Designing a minibinder for a Saprospira YceI-like protein

The target is a lipid/polyisoprenoid-binding YceI-like domain-containing protein from Saprospira, or possibly one domain of it. Its site brings together strands, loops and a short helical stretch.

Target sequence: MKQLWISLSMLLFATSLTAQSTVTFKIKNAGFTVPGSFSDFKTEIKYDKKVPRQSYFNGSIQVKSIDTDNNARDKHLRNEDFFEVDTYPEMSFQSTAVSEVSANRLKIAGNLKIKNVSKKVVFEVKVSEKNGKTVFDTELQINRRDFEVGGSSWTLANKLTLFLHIEQ

The starting binder has 63 residues and three helices: MNPDYNEDVREALDTFREMLADPDLSPKQRRFLEEQYDYYARRPNLTRKEILDHLYFENAKAQ

Computed backbone of the complex, before any changes:
């Protein structure tokens, strides 16, 4: 009886912790990893398993939703020195080509726009299935200086990695 | 007798020591890094969050 009660409680707690779509990032500052996230984003994904090149991967992020676990830093990141969110409220990606590299791995090319800069990027996406949903996982390394997101820094890295986990 | 630094503070001190070994630092960069080293050397129990937060705003100030 005790074991069943504990198991039920753990099961309910575990289901409330089920992962959902996330957009996170990591950047180095003097060798330390600074984690962050964006909580407000949208995706428009069509994955055609039979004809992968007919797939598309589109998305946008409301940059004001940035969270680095420091309110003063987040305010500074929203200002004209970094993202200028009042002028450029979104960053976006539109795919231009999708191909299959191997089973459950896609290569996606497209245009990434941050602020007023648009650049072509190419990255891989891992496709899996979880609880009847299709899951897309990817890492994208970008250079913030290419998009005029902050100036040079003695300690803050230019390169950062975006991590996207999308369930649909 | 050196203070008993926690792991994160020790990592910070090691990182700044390595950066200070660069012979091509400008005098202004060297002074900034020395100030950071001294800050962490006097605070053996800072958390990783406190280290990262301090570093961000000191670098922003120096720019």
């Amino acid at each position: 009886m005790k074991q069943l009660w504990i198991s039920l409680s753990m099961l309910l707690f575990a289901t409330s912790l089920t992962a959902q779509s996330t957009v996170t990032f990591k950047i180095k500052n003097a060798g330390f990893t600074v984690p962050g996230s964006f909580s407000d984003f949208k995706t428009e994904i069509k994955y055609d398993k039979k004809v992968p090149r007919q797939s598309y991967f589109n998305g946008s992020i409301q940059v004001k939703s940035i969270d680095t676990d420091n309110n003063a830093r987040d305010k500074h990141l929203r200002n004209e020195d970094f993202f200028e969110v009042d002028t450029y409220p979104e960053m976006s990606f539109q795919s231009t080509a999708v191909s299959e590299v191997s089973a459950n791995r896609l290569k996606i090319a497209g245009n990434l726009k941050i602020k007023n800069v648009s650049k072509k990027v190419v990255f891989e996406v891992k496709v899996s299935e979880k609880n009847g949903k299709t899951v897309f996982d990817t890492e994208l390394q970008i250079n913030r200086r290419d998009f005029e997101v902050g100036g040079s820094s003695w300690t803050l890295a230019n390169k950062l990695t975006l991590f996207l986990h999308i369930e649909q | 007798m050196n203070p008993d630094y926690n792991e994160d503070v020790r990592e910070a001190l090691d990182t700044f020591r390595e950066m200070l070994a660069d012979p091509d630092l400008s005098p202004k960069q060297r002074r900034f890094l020395e100030e950071q080293y001294d800050y962490y050397a006097r605070r053996p129990n800072l958390t990783r969050k406190e280290i990262l937060d301090h570093l961000y705003f000191e670098n922003a100030k120096a720019q």

All structures and binding effects here come from computation rather than measurement. Each candidate is made from, and compared with, the reference, meaning the best design so far. Mutations are always in the binder.

Q: Lys28Met+Leu52Met+Phe57Ile replaces residues touching target Trp154, Phe32 and Val34, and Ala72 and Arg73, respectively. Is its predicted tag better, worse or tie?

A: Worse. No reliable pose emerges, and the blame cannot be divided among the mutations.

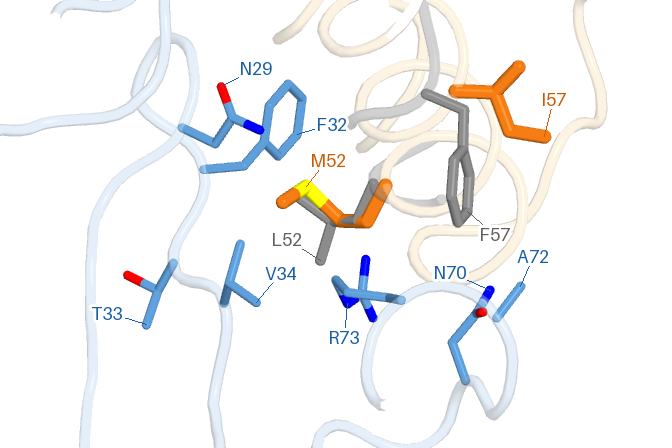
Leu52Met+Phe57Ile laid onto the reference pose near target Phe32, Val34, Ala72 and Arg73, with old side chains gray, new ones orange and target residues blue. Dashes in these pictures mark polar contacts in a single prediction; some don't hold up in repeat predictions, and the text doesn't count them.

Q: Arg48 rests on target Phe32, and Phe57 on target Ala72 and Arg73. Does Arg48Ala+Phe57Tyr improve predicted binding over the reference?

A: No, it declines. The binder's placement becomes uncertain. Either the shortened side chain or the added hydroxyl could be responsible.

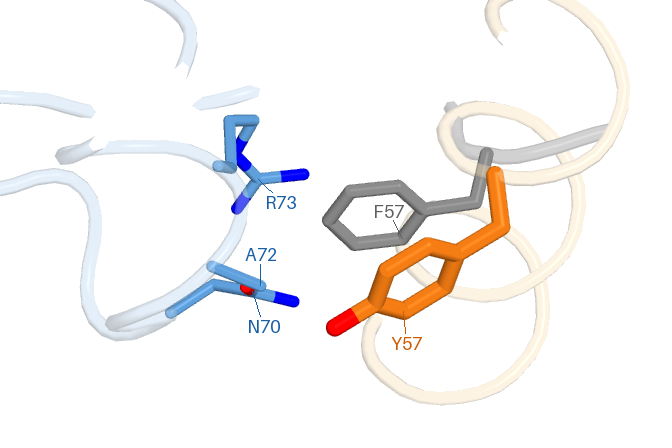
Phe57Tyr near target Asn70, Ala72 and Arg73.

Q: Glu7 has no lasting target contact, Asn59 hydrogen-bonds to target Ser153, and Ala60 grazes target His76. Does predicted binding get worse or better with Glu7Pro+Asn59Gln+Ala60Met?

A: Better, most likely, and this becomes the reference. Gln59 hydrogen-bonds to target Asn29 and Thr155, Met60 lies against His76, and Pro7 makes no steady contact. The pose shifts: among other changes, binder Leu33 replaces Lys28 against target Trp154. Longer side chains at 59 and 60 may help, though neither is tested alone.

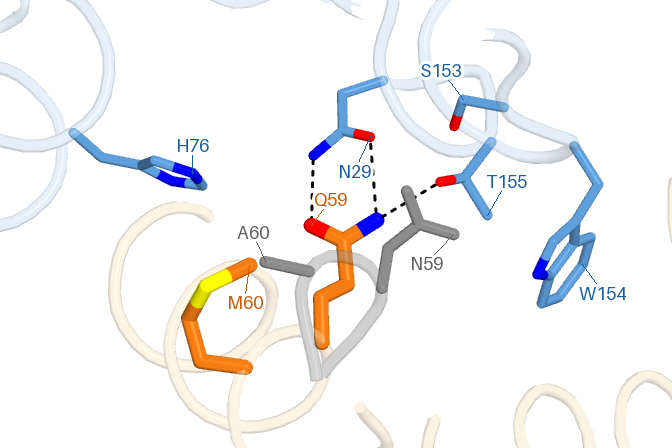
Asn59Gln+Ala60Met near target Asn29, His76, Ser153 and Thr155.

Q: Leu55, in helix 3, touches target Asn29 and Ala30. Which tag does the prediction give Leu55Phe?

A: Better, so it is kept. The ring retains those neighbors and also reaches target Phe32, probably filling the space more completely.

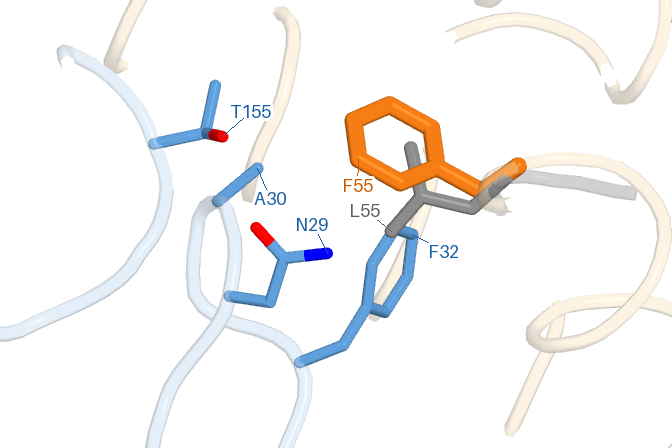
Leu55Phe near target Asn29, Ala30 and Phe32.

Q: Lys49 lies along target Asp69, forming a salt bridge and a hydrogen bond to its backbone. Is binding expected to improve with Lys49Ser?

A: No, it declines sharply, leaving no dependable pose. Serine lacks the reach and positive charge that probably anchor this end of helix 3.

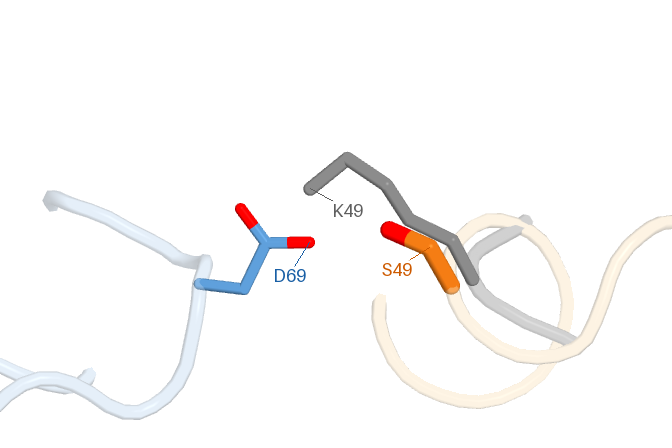
Lys49Ser beside target Asp69.

Q: The binder's own Phe32, in helix 2, leans on target Trp154. Which way does modelled binding move with Phe32Trp?

A: It is most likely far worse. The tryptophan still meets Trp154, and binder Tyr40 now touches target Phe32. These contacts do not explain the drop, though the larger ring may fit awkwardly.

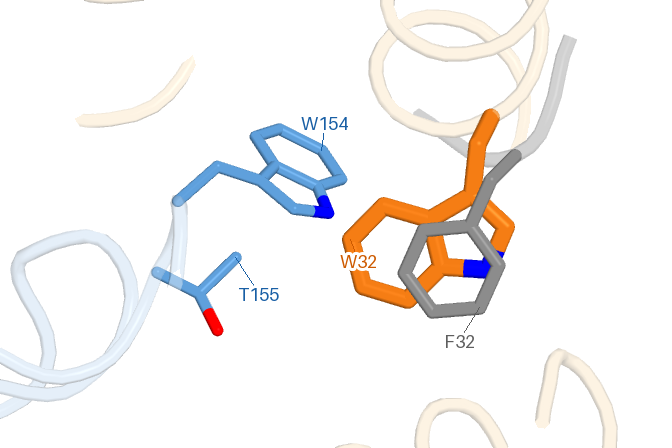
Binder Phe32Trp near target Trp154 and Thr155.

Q: Binder Leu33 also sits against target Trp154. How is Leu33His tagged in the prediction?

A: Worse, by a wide margin, with no trustworthy placement. A polar ring is probably a poor substitute for leucine's nonpolar surface beside the tryptophan.

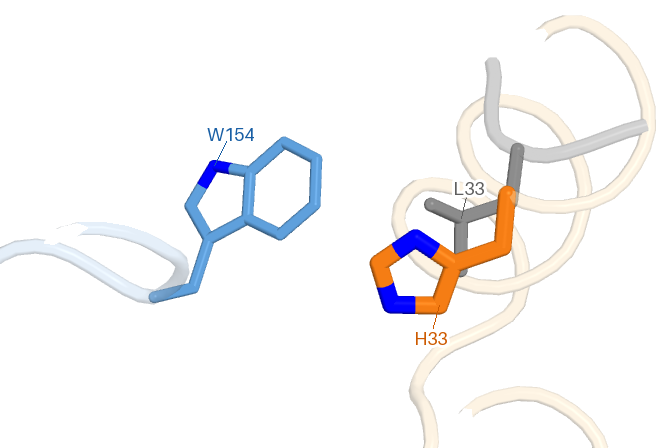
Leu33His beside target Trp154.

Q: Phe55 spans target Asn29, Ala30 and Phe32. Does Phe55Ile improve on the reference's computed binding?

A: No, it declines. Of those partners, Ile55 keeps only Phe32, although binder Glu11 and Phe16 gain contact with target Phe32 and Ala30, respectively. As with leucine, being hydrophobic seems insufficient without the ring's breadth.

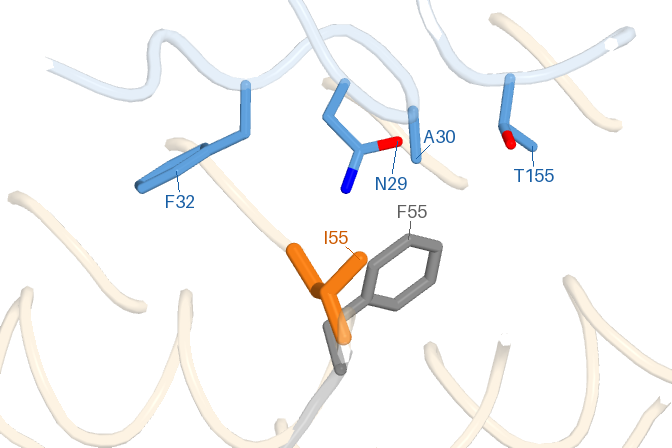
Phe55Ile near target Asn29, Ala30 and Phe32.

Q: Leu33Lys+Phe55Gln changes the leucine against target Trp154 and the ring across target Asn29, Ala30 and Phe32. Is binding predicted to get worse or better?

A: Far worse, most likely, and the model cannot place the binder with confidence. Both mutations put polar groups into nonpolar contacts, so either could contribute.

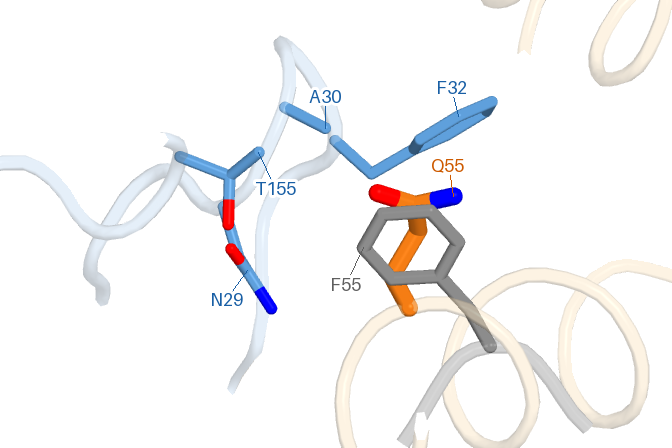
Phe55Gln near target Asn29, Ala30 and Phe32.

Q: Tyr56 lies over target Ala72 and Arg73 and hydrogen-bonds to His76. What is the predicted tag for Tyr56Gln?

A: Worse. Gln56 touches and hydrogen-bonds to Arg73 but loses Ala72 and His76. The new bond apparently cannot replace tyrosine's wider coverage of the target helix.

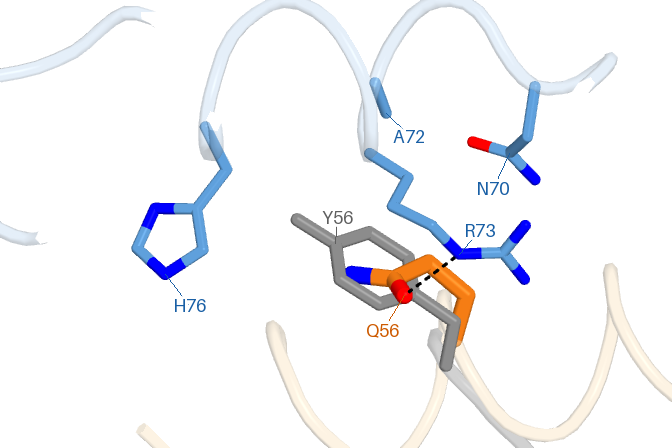
Tyr56Gln near target Ala72, Arg73 and His76.

Q: Binder Gln29 touches target Trp154, while Arg48 now only brushes target Thr33. Does modelled binding improve with Gln29Arg+Arg48Tyr?

A: Yes, and both are carried forward. Tyr48 settles against Thr33 and hydrogen-bonds to its backbone. Arg29 stays on Trp154, where a positive charge could suit the aromatic face. Either mutation may supply the gain.

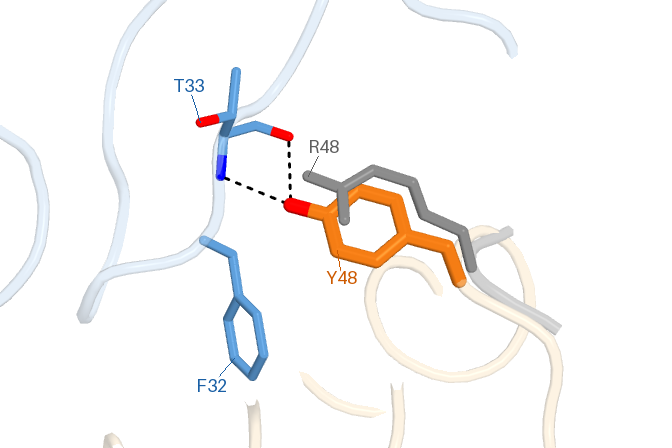
Arg48Tyr near target Phe32 and Thr33.

Q: Glu18, in helix 1, makes no persistent target contact. Is computed binding worse or better with Glu18Arg?

A: Better, most likely, so it joins the reference. Arg18 makes no persistent contact either, leaving the gain unexplained by contacts. The charge reversal may act indirectly.

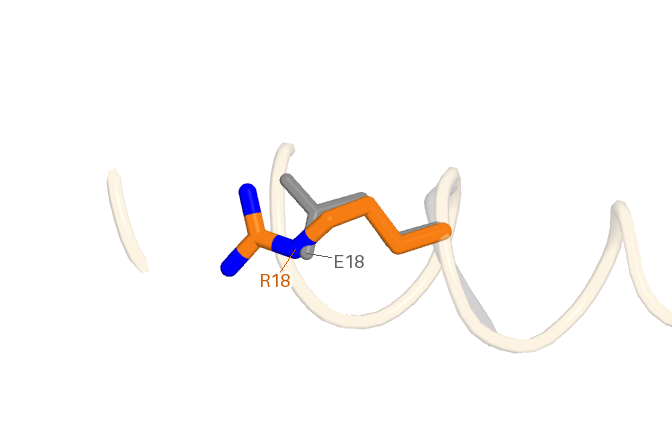
Glu18Arg, with no target residue close enough to draw.

Q: Arg29 meets target Trp154, and Gln59 hydrogen-bonds to target Asn29 and Thr155. Which predicted tag goes to Arg29Gln+Gln59Asn, which restores their starting residues?

A: Worse, and greatly so. Gln29 still touches Trp154, while Asn59 keeps Thr155 but loses target Asn29. Binder Phe55 picks up contact with both Asn29 and Thr155. The shorter amide, the lost charge or both may account for the fall.

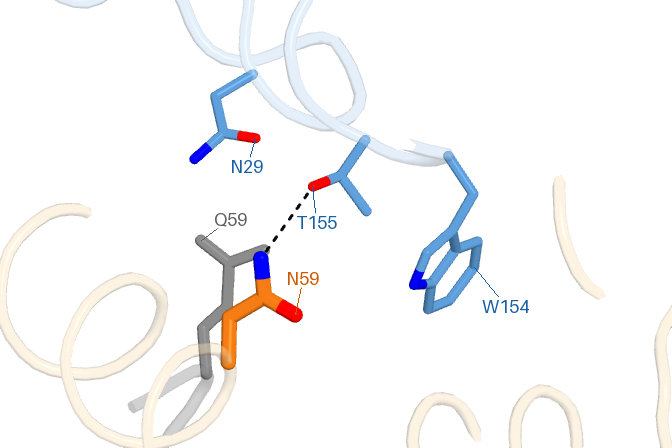
Gln59Asn near target Asn29 and Thr155.

Q: With Arg29 on target Trp154 and Lys49 paired with target Asp69, is Arg29Ile+Lys49Asn expected to improve binding?

A: No, it declines steeply, and no convincing pose is found. Like serine, asparagine at 49 cannot make the salt bridge, which may be explanation enough. The effect of Ile29 remains unknown.

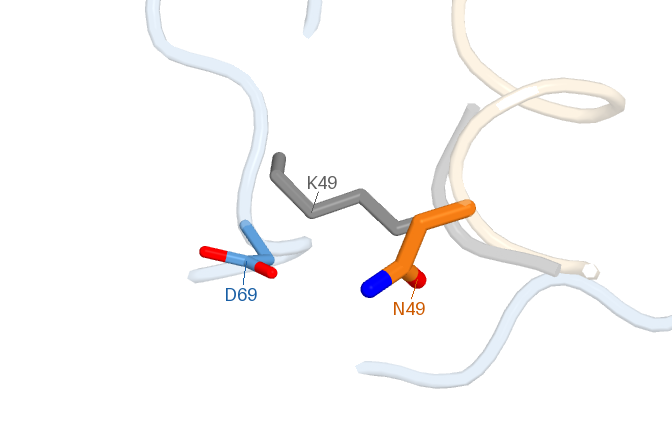
Lys49Asn beside target Asp69.

Q: Thr15, in helix 1, only skims target Ala30 and Gly31. Does Thr15Ile make predicted binding worse or better?

A: Better, most likely, and it is adopted. Ile15 nestles against target Gly31 and Phe32. Trading a hydroxyl for more hydrocarbon probably suits the exposed glycine and neighboring ring.

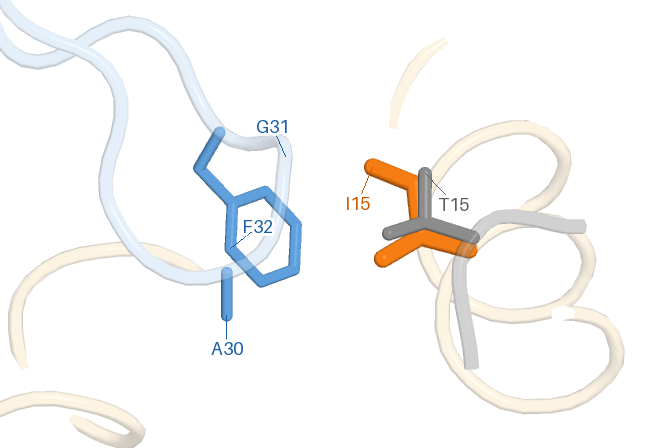
Thr15Ile near target Ala30, Gly31 and Phe32.

Q: Glu58, in helix 3, has no steady partner on the target. How does the prediction tag Glu58Gln?

A: Tie, so the reference stays. Gln58 finds no steady partner either, and this charge seems to matter little.

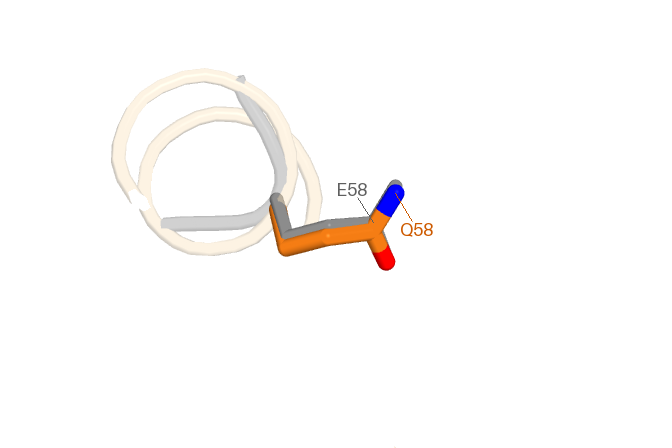
Glu58Gln, with no target residue near enough to show.

The best design carries Glu7Pro+Thr15Ile+Glu18Arg+Gln29Arg+Arg48Tyr+Leu55Phe+Asn59Gln+Ala60Met. It is predicted to bind far better than the start, with a confidently modelled interface.

Final sequence: MNPDYNPDVREALDIFRRMLADPDLSPKRRRFLEEQYDYYARRPNLTYKEILDHFYFEQMKAQ

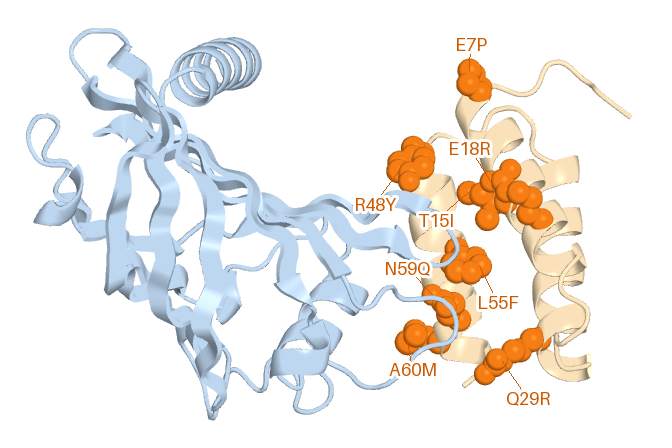
The final complex, with the target pale blue, the binder pale orange and side chains that differ from the start as orange spheres.

The predictions favor nonpolar cover around target Ala30, Gly31 and Phe32, notably from binder Ile15 and a broad ring at 55. Against target Trp154, they favor phenylalanine at binder position 32 and leucine at 33. Helix 3 also supplies the polar anchors: a long, positive Lys49 for target Asp69, and Tyr56 across target Ala72, Arg73 and His76.

Binder Arg29, Tyr48, Gln59 and Met60 belong to the favored interface too, but were gained only in combinations, while Arg18 helps without an evident contact. The predictions argue against short neutral residues at binder position 49, tryptophan at 32, polar replacements at 33, and giving up the aromatic rings at 55 and 56.